The starting design is a 63-residue minibinder that lays two helices against an ABC transporter ATPase from a Saprospiraceae bacterium.

Target sequence, possibly a single domain of the protein: MLNFIAFPENSRIWIYSSDRIISDDKIPYVHNTIQEFTNSWTSHQQGLVAGGGILHNFFIVLVVNEELNTPGGCSIDKSVHFIQDLGKKLQVDFFNRMMVHYIQNEEVHVIHLEKISEVLKAGVMNENTLFFNSLVSNKKDFINQWLTPLKDSWINKFLE

Starting binder sequence: DIREALEKVKEALRDFAEDIKKRSRRNPRARANAIAILKYLLRFLGDYRELREELERLIRELQ

Predicted complex (target, then binder):
Amino acid sequence: MLNFIAFPENSRIWIYSSDRIISDDKIPYVHNTIQEFTNSWTSHQQGLVAGGGILHNFFIVLVVNEELNTPGGCSIDKSVHFIQDLGKKLQVDFFNRMMVHYIQNEEVHVIHLEKISEVLKAGVMNENTLFFNSLVSNKKDFINQWLTPLKDSWINKFLE
Amino acid sequence: DIREALEKVKEALRDFAEDIKKRSRRNPRARANAIAILKYLLRFLGDYRELREELERLIRELQ
């Protein structure tokens, strides 16, 4: 993540969101493992200018400055395999698209997409509740649009 | 040179925080995202006093 600070706004981002909170005692292990991966991550037999970290005990963020080298399909597959293996070690699923994340009372929560209508009706959340938009794919959109009110999110389109 | 690298990191952090201050006048959510990144950096770089103090100051300025 330190490299993220200095990278261009068009730098490419992937966000992998865990279906369960990762306990705080595991964060140093996850941090170190991500640094090892990004330091050795290559495309076309050349190093990628990359960084990564884990935010809110839920989100693995990988970032690539594409100015010098861009990730090809094989290199992206290596990153997906890395996240899959990490999920197995942590006993979490980073690829469950039915799990969405929101902020409430200064904490990050995860909920199944199908439960959102119920919690809205119960008044547990409202249309202004901030959700994490894991569809952002560059640094600019990550900074500006990673947090999105429910009413403006893709999730809102699936509510009845 | 370690000192030169340190000064470049501190300058990059200040530039990032200044950009976020400008953005957060129109988008307060950019501030929250930036604070999350700075707190992560504080956790893993905070053993070095100069970086810890800089990160703590920048986080306070954005809050």

The binder's first helix runs past the target's Leu2, Ile5, Glu9 and Ile143. Its second helix makes most of the contacts, stretching from the target's Leu147 and Pro149, across the strand around Ile54, to the helix bearing Asp24 and His31. Every structure and binding outcome here is a computer prediction, and none has been measured.

Each step mutates the current lead, the best binder so far, which at first is the starting design.

## Step 1: Arg23Met, Tyr40His, Leu41Lys

Arg23 forms a salt bridge with target Glu9 and a hydrogen bond with Asn144. Tyr40 nestles among target Met1, His31 and Gly53 to Leu55, while Leu41 covers Met1, Leu2 and Ile5. Tighter or looser binding after these mutations?

Prediction: Much looser. The binder can no longer be placed reliably, so its new contacts are unknown. Shrinking the ring and bringing a charge onto a hydrophobic patch are both plausible causes.

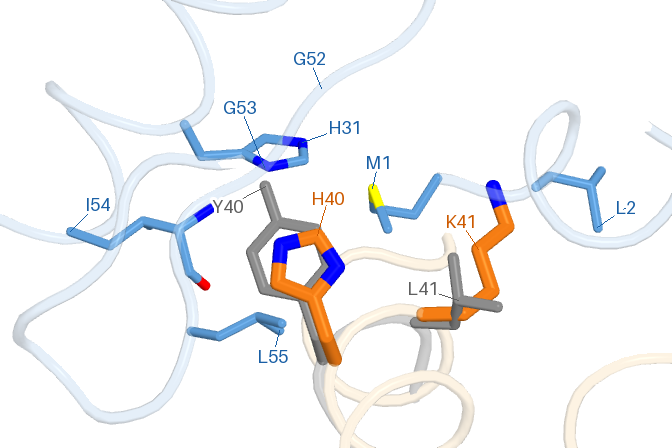
Tyr40His and Leu41Lys near target Met1, Leu2, His31 and Leu55, with old side chains gray, new ones orange and target residues blue. In every panel, a dashed line is a polar contact in that particular model; some don't hold up in repeat predictions, and the text doesn't count them.

## Step 2: Val9Ile, Arg29Ile, Leu45Met

Val9 and Leu45 both touch target Leu2, and Arg29 lies across target Leu130, Leu147 and Pro149. Characterise the binding outcome of these mutations.

Prediction: Greatly impaired binding. Ile9 and Met45 still meet Leu2, but Ile29 keeps only Leu147. A short, branched side chain probably cannot span that patch, though the other mutations may share the blame.

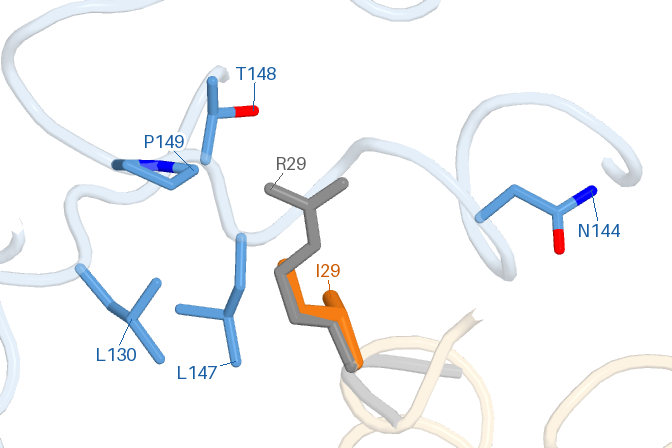
Arg29Ile beside target Leu130, Leu147 and Pro149.

## Step 3: Val9Ile, Arg43Tyr, Phe44Tyr

Val9 touches target Leu2. Arg43 holds target Asp24 through a salt bridge and a hydrogen bond to its backbone, and Phe44 rests on target Ile27, Pro28 and His31. What happens to binding in this variant?

Prediction: It likely goes down sharply. No dependable bound structure emerges. Tyrosine cannot replace arginine's charge opposite Asp24, which may be part of the reason.

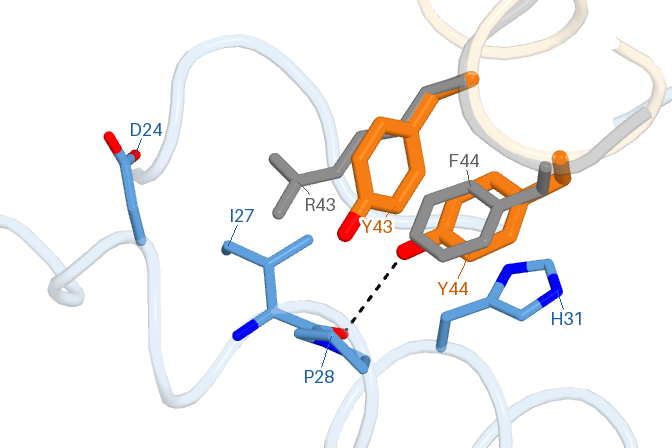
Arg43Tyr and Phe44Tyr with target Asp24, Ile27, Pro28 and His31.

## Step 4: Asn33Gln

Asn33 hydrogen-bonds to the backbone of target Phe142 and Ile143 and leans against Trp146 and Leu147. Is the Asn33Gln variant a stronger binder than the current lead, or a weaker one?

Prediction: A weaker one. Gln33 loses the bond to Phe142 while keeping the other contacts. Its extra methylene group probably makes it too long for this niche.

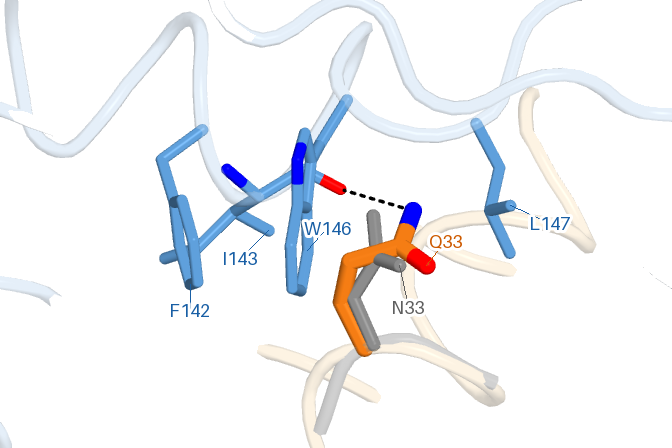
Asn33Gln among target Phe142, Ile143, Trp146 and Leu147.

## Step 5: Asn27Thr, Ala30Asp, Ala36Leu

Asn27, in the loop between the binder's helices, hydrogen-bonds to the backbone of target Asn144. Ala30 and Ala36 sit against target Ile143 and His56, respectively. Tighter or looser binding after all three change?

Prediction: Far looser. The model finds no convincing way to seat the binder. The alanines may mark places where the chains approach too closely for a charged or bulky group, but no single mutation is isolated.

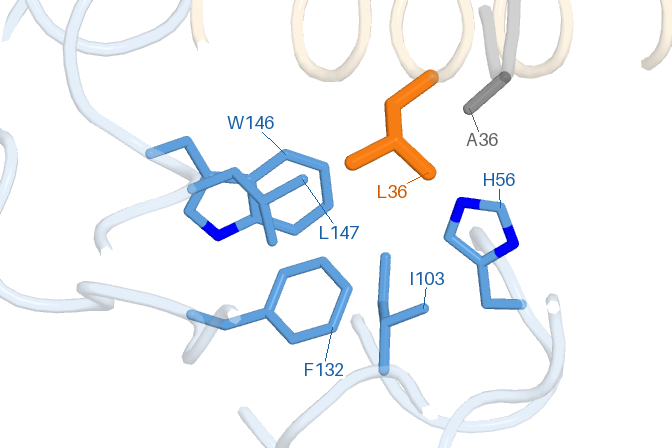
Ala36Leu near target His56, Phe132, Trp146 and Leu147.

## Step 6: Ala12Ile

Ala12, on the first helix, only grazes target Ile5. Characterise the binding outcome of Ala12Ile.

Prediction: Essentially unchanged binding, and the mutation is not kept. Ile12 settles against target Ile5 and Ala6, but binder Leu41 loses Ile5 and binder Leu45 loses Leu2. The gains and losses appear to cancel.

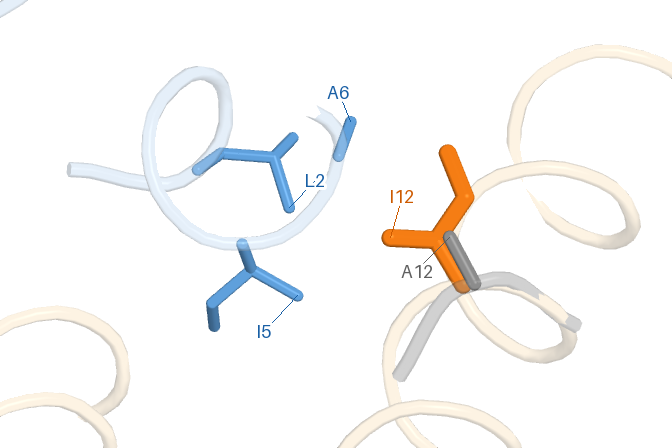
Ala12Ile next to target Leu2, Ile5 and Ala6.

## Step 7: Leu6Ile, Leu41Val, Arg43Gly

Binder Leu6 has no lasting contact with the target. Leu41 covers target Met1, Leu2 and Ile5, and Arg43 engages target Asp24 and Ile27. What happens to binding in this variant?

Prediction: It likely falls steeply. Ile6 stays out of the interface, Val41 no longer reaches Ile5, and Gly43 holds nothing on the target. Binder Ala36 and Leu45 lose their contacts too. Glycine removes a salt bridge and tends to destabilise helices, so it is a reasonable suspect.

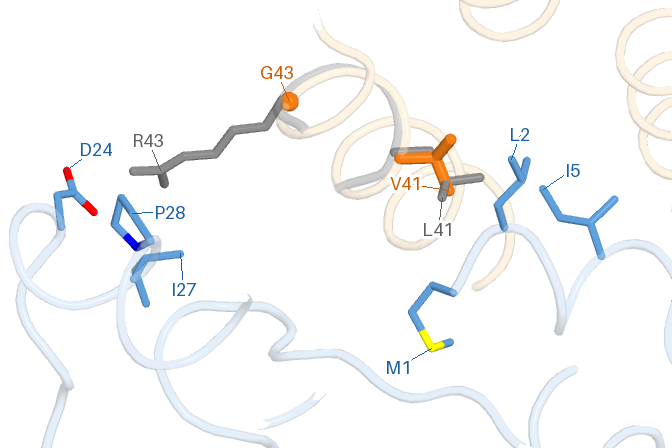
Leu41Val and Arg43Gly with target Met1, Leu2, Ile5, Asp24 and Ile27.

## Step 8: Phe16Tyr, Arg23Gly, Arg29Tyr

Phe16 touches target Ile5, Arg23 bonds with target Glu9 and Asn144, and Arg29 spans target Leu130, Leu147 and Pro149. Which better describes this variant: a stronger binder than the current lead, or a weaker one?

Prediction: A weaker one. Tyr16 adds target Phe4 and Ile143, but Gly23 gives up both partners, Tyr29 misses Leu147, and binder Asn33 loses its bond to Ile143. Together these losses seem to outweigh the added packing.

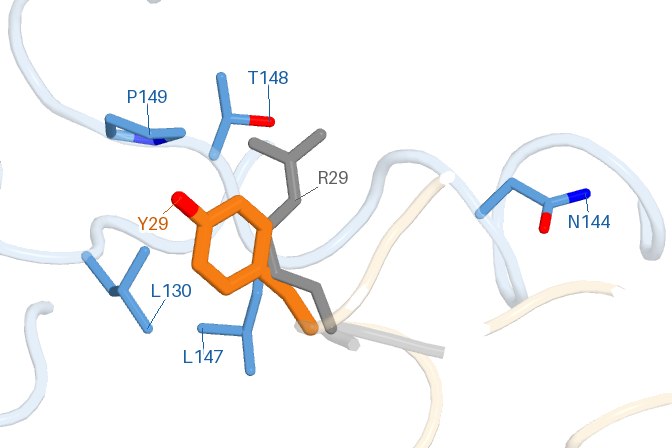
Arg29Tyr beside target Leu130, Leu147 and Pro149.

## Step 9: Tyr40Trp

Tyr40 fits between target Met1, His31 and the strand from Gly53 to Leu55, and hydrogen-bonds to His31. Tighter or looser binding after Tyr40Trp?

Prediction: Much looser. This mutation alone leaves the binder's placement uncertain. Tryptophan is larger and lacks the hydroxyl, which suggests that the site depends on tyrosine's particular shape and hydrogen bond. The histidine variant in step 1 is consistent with that reading.

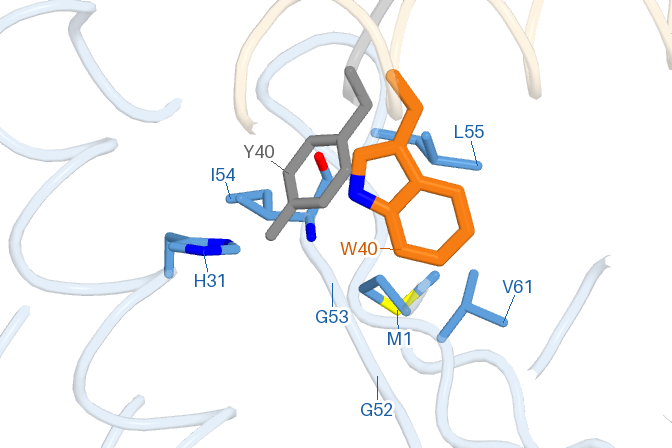
Tyr40Trp among target Met1, His31, Gly53, Ile54 and Leu55.

## Step 10: Arg29Lys, Leu41Phe, Phe44Lys

Arg29 lies over target Leu130, Leu147 and Pro149; Leu41 over target Met1, Leu2 and Ile5; and Phe44 over target Ile27, Pro28 and His31. Characterise the binding outcome of replacing all three.

Prediction: Impaired binding. Lys29 retains only Pro149, while Phe41 adds target Leu55. Lys44 trades Pro28 and His31 for a salt bridge to target Asp24 and a hydrogen bond to Asn57. Among other shifts, binder Ala36 loses His56 and binder Ile37 loses Phe4. The new polar links may not repay the lost packing.

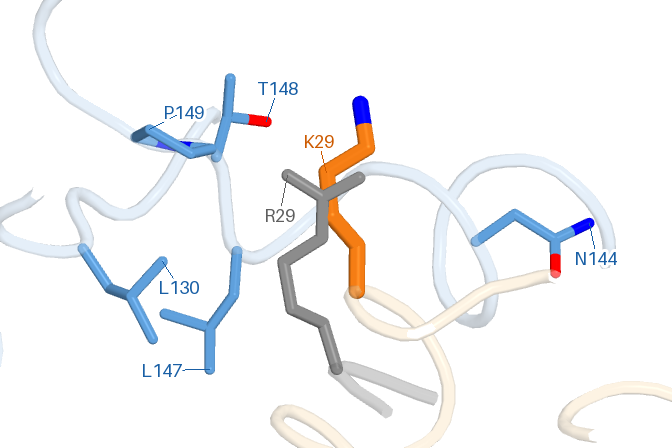
Arg29Lys beside target Leu130, Leu147 and Pro149.

## Step 11: Leu13Trp, Arg23His, Phe44Trp

Leu13 meets target Ile5, Arg23 pairs with target Glu9 and Asn144, and Phe44 rests on target Ile27, Pro28 and His31. What happens to binding in this variant?

Prediction: It likely drops a long way. Trp13 still meets Ile5, His23 merely touches Asn144, and Trp44 loses Ile27. The first helix picks up contacts, but binder Asn27, Ala30 and Ala36 lose theirs, as though the larger rings shift the binder on its site.

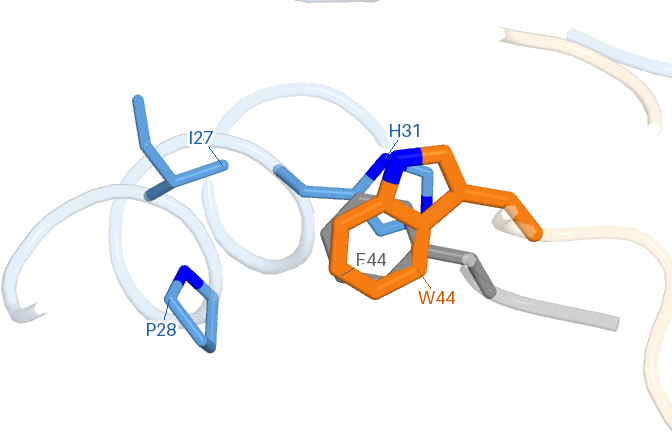
Phe44Trp against target Ile27, Pro28 and His31.

## Step 12: Ala36Ser

Ala36, on the second helix, touches His56 in a target loop. Is the Ala36Ser variant a stronger binder than the current lead, or a weaker one?

Prediction: A weaker one. Ser36 still touches His56, so the contacts do not explain the result. Serine's lower preference for helices, or a partly buried hydroxyl, could be responsible.

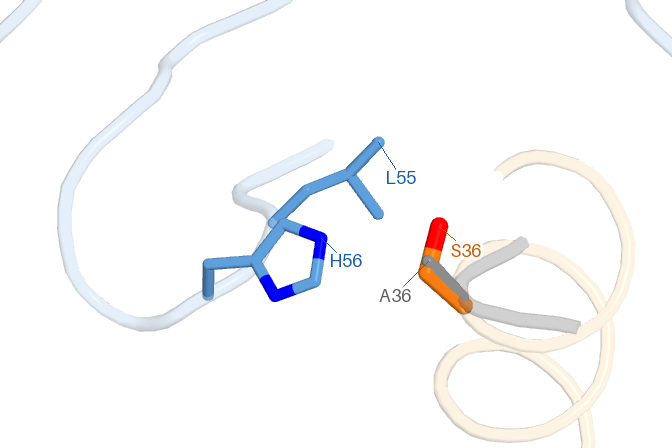
Ala36Ser next to target Leu55 and His56.

## Step 13: Ala32Glu

Ala32, also on the second helix, just brushes target Leu147. Tighter or looser binding after Ala32Glu?

Prediction: Neither, really, so the starting design remains the current lead. Glu32 lies against Leu147 but forms no salt bridge. The position probably sits at the rim, where a charge can stay in water.

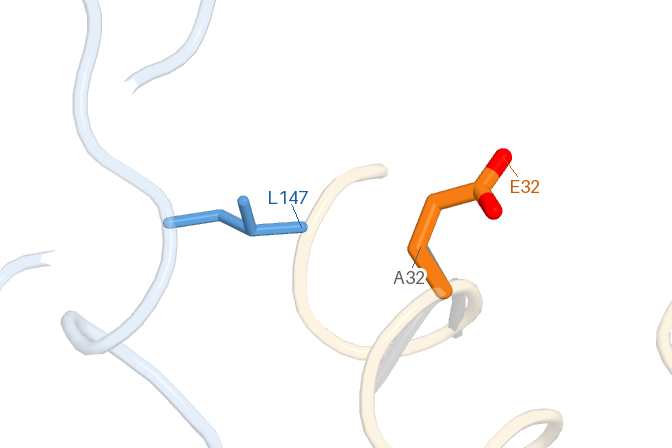
Ala32Glu beside target Leu147.

## Step 14: Asn33Pro

Asn33 bonds to the backbone of target Phe142 and Ile143 and touches Trp146 and Leu147. Characterise the binding outcome of Asn33Pro.

Prediction: Improved binding, and this variant becomes the current lead. Pro33 gives up the hydrogen bonds and nestles against target Phe142 and Trp146, while binder Phe16 gains Ile143. A compact, nonpolar ring may suit this aromatic niche better than asparagine or the longer glutamine. Proline often disrupts helices, but seems tolerated this early in one.

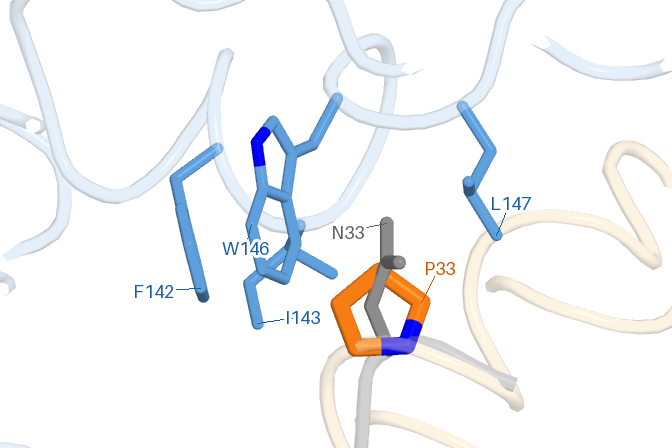
Asn33Pro among target Phe142, Ile143, Trp146 and Leu147.

## Step 15: Asp19Tyr, Arg23Glu, Ile37Val

In the current lead, Asp19 sits near the similarly charged target Glu9, with which Arg23 forms a salt bridge. Ile37 touches target Phe4 and Phe142. What happens to binding in this variant?

Prediction: It likely goes up, and all three mutations join Pro33 in the current lead. Tyr19 hydrogen-bonds to Glu9 and lies against it and target Ile143. Val37 keeps both partners and adds target Met1. Glu23 hydrogen-bonds to target Asn144, although it puts a negative charge near Glu9. The new packing and bonds plausibly outweigh that repulsion, but the credit cannot be divided.

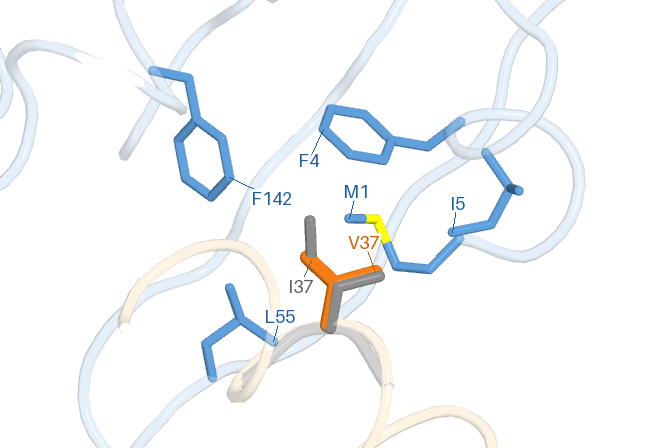
Ile37Val near target Met1, Phe4 and Phe142.

## Step 16: Phe16Gln, Arg29Leu, Leu41Phe

Phe16 now covers target Phe4, Ile5 and Ile143. Arg29 touches target Leu130 and Pro149 and bonds to the Leu147 backbone, while Leu41 meets target Met1, Leu2 and Ile5. Is this variant a stronger binder than the current lead, or a weaker one?

Prediction: A much weaker one. Gln16 hydrogen-bonds to target Lys139 but keeps only Ile5 of its old partners. Leu29 loses the backbone bond, Phe41 loses Met1, and binder Tyr19, Pro33 and Ala36 also shed contacts. Thinner hydrophobic packing is a likely cause.

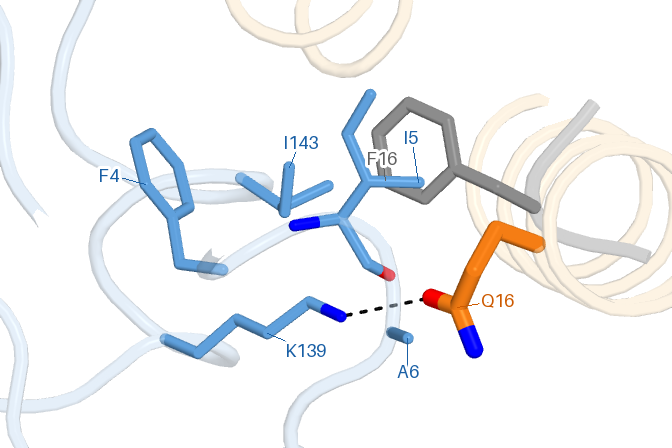
Phe16Gln with target Phe4, Ile5, Lys139 and Ile143.

## Step 17: Ile20Phe

Ile20, on the first helix, rests against target Ile143. Tighter or looser binding after Ile20Phe?

Prediction: Far looser. Phe20 still touches Ile143, but binder Phe16 and Pro33 no longer do. The larger ring appears to crowd its neighbours away from a shared partner.

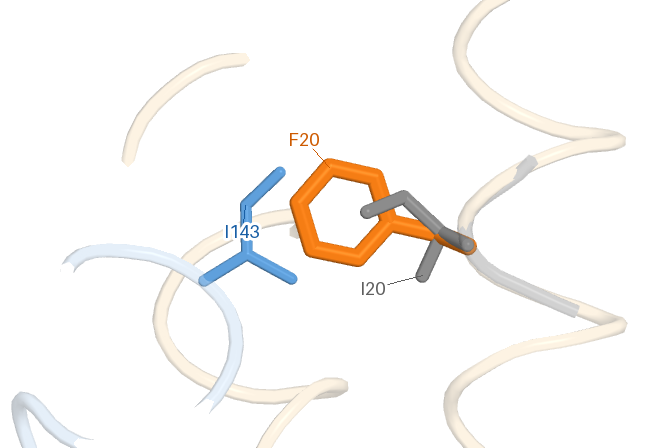
Ile20Phe against target Ile143.

## What this target wants

The best design overall comes from step 15. It carries Asp19Tyr, Arg23Glu, Asn33Pro and Ile37Val, and is predicted to bind far better than the starting design, with a confidently modelled interface.

Final binder sequence: DIREALEKVKEALRDFAEYIKKESRRNPRARAPAIAVLKYLLRFLGDYRELREELERLIRELQ

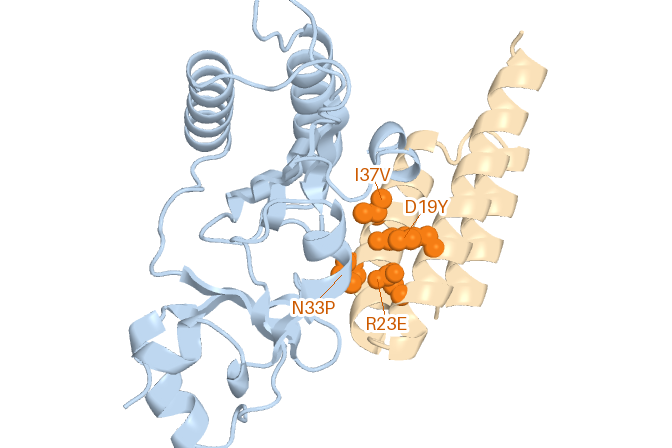
The whole final complex, with the target pale blue, the binder pale orange and side chains that differ from the start as orange spheres.

The predictions favor closely fitted hydrophobic cover over the target's N-terminal residues and its Phe142 and Ile143. Single mutations give the clearest guidance for the binder: tyrosine at 40 against target His31 and the adjacent strand, proline at 33 against target Phe142 and Trp146, isoleucine at 20 and alanine at 36.

Combined mutations suggest, less firmly, aromatic rings at binder positions 16, 19 and 44, modest aliphatic side chains at 37 and 41, and arginine at both 29, to span the target's Leu130 to Pro149 patch, and 43, to pair with target Asp24. A salt bridge from position 23 is not essential, and the larger side chains tried at 12 and 32 bring no predicted gain.

The predictions argue against extra bulk at 20 and 40, a longer amide at 33, a hydroxyl at 36, and variants that trade aromatic packing at 16 or 44 for polar bonds. A new contact seems to help little when neighbouring residues lose theirs.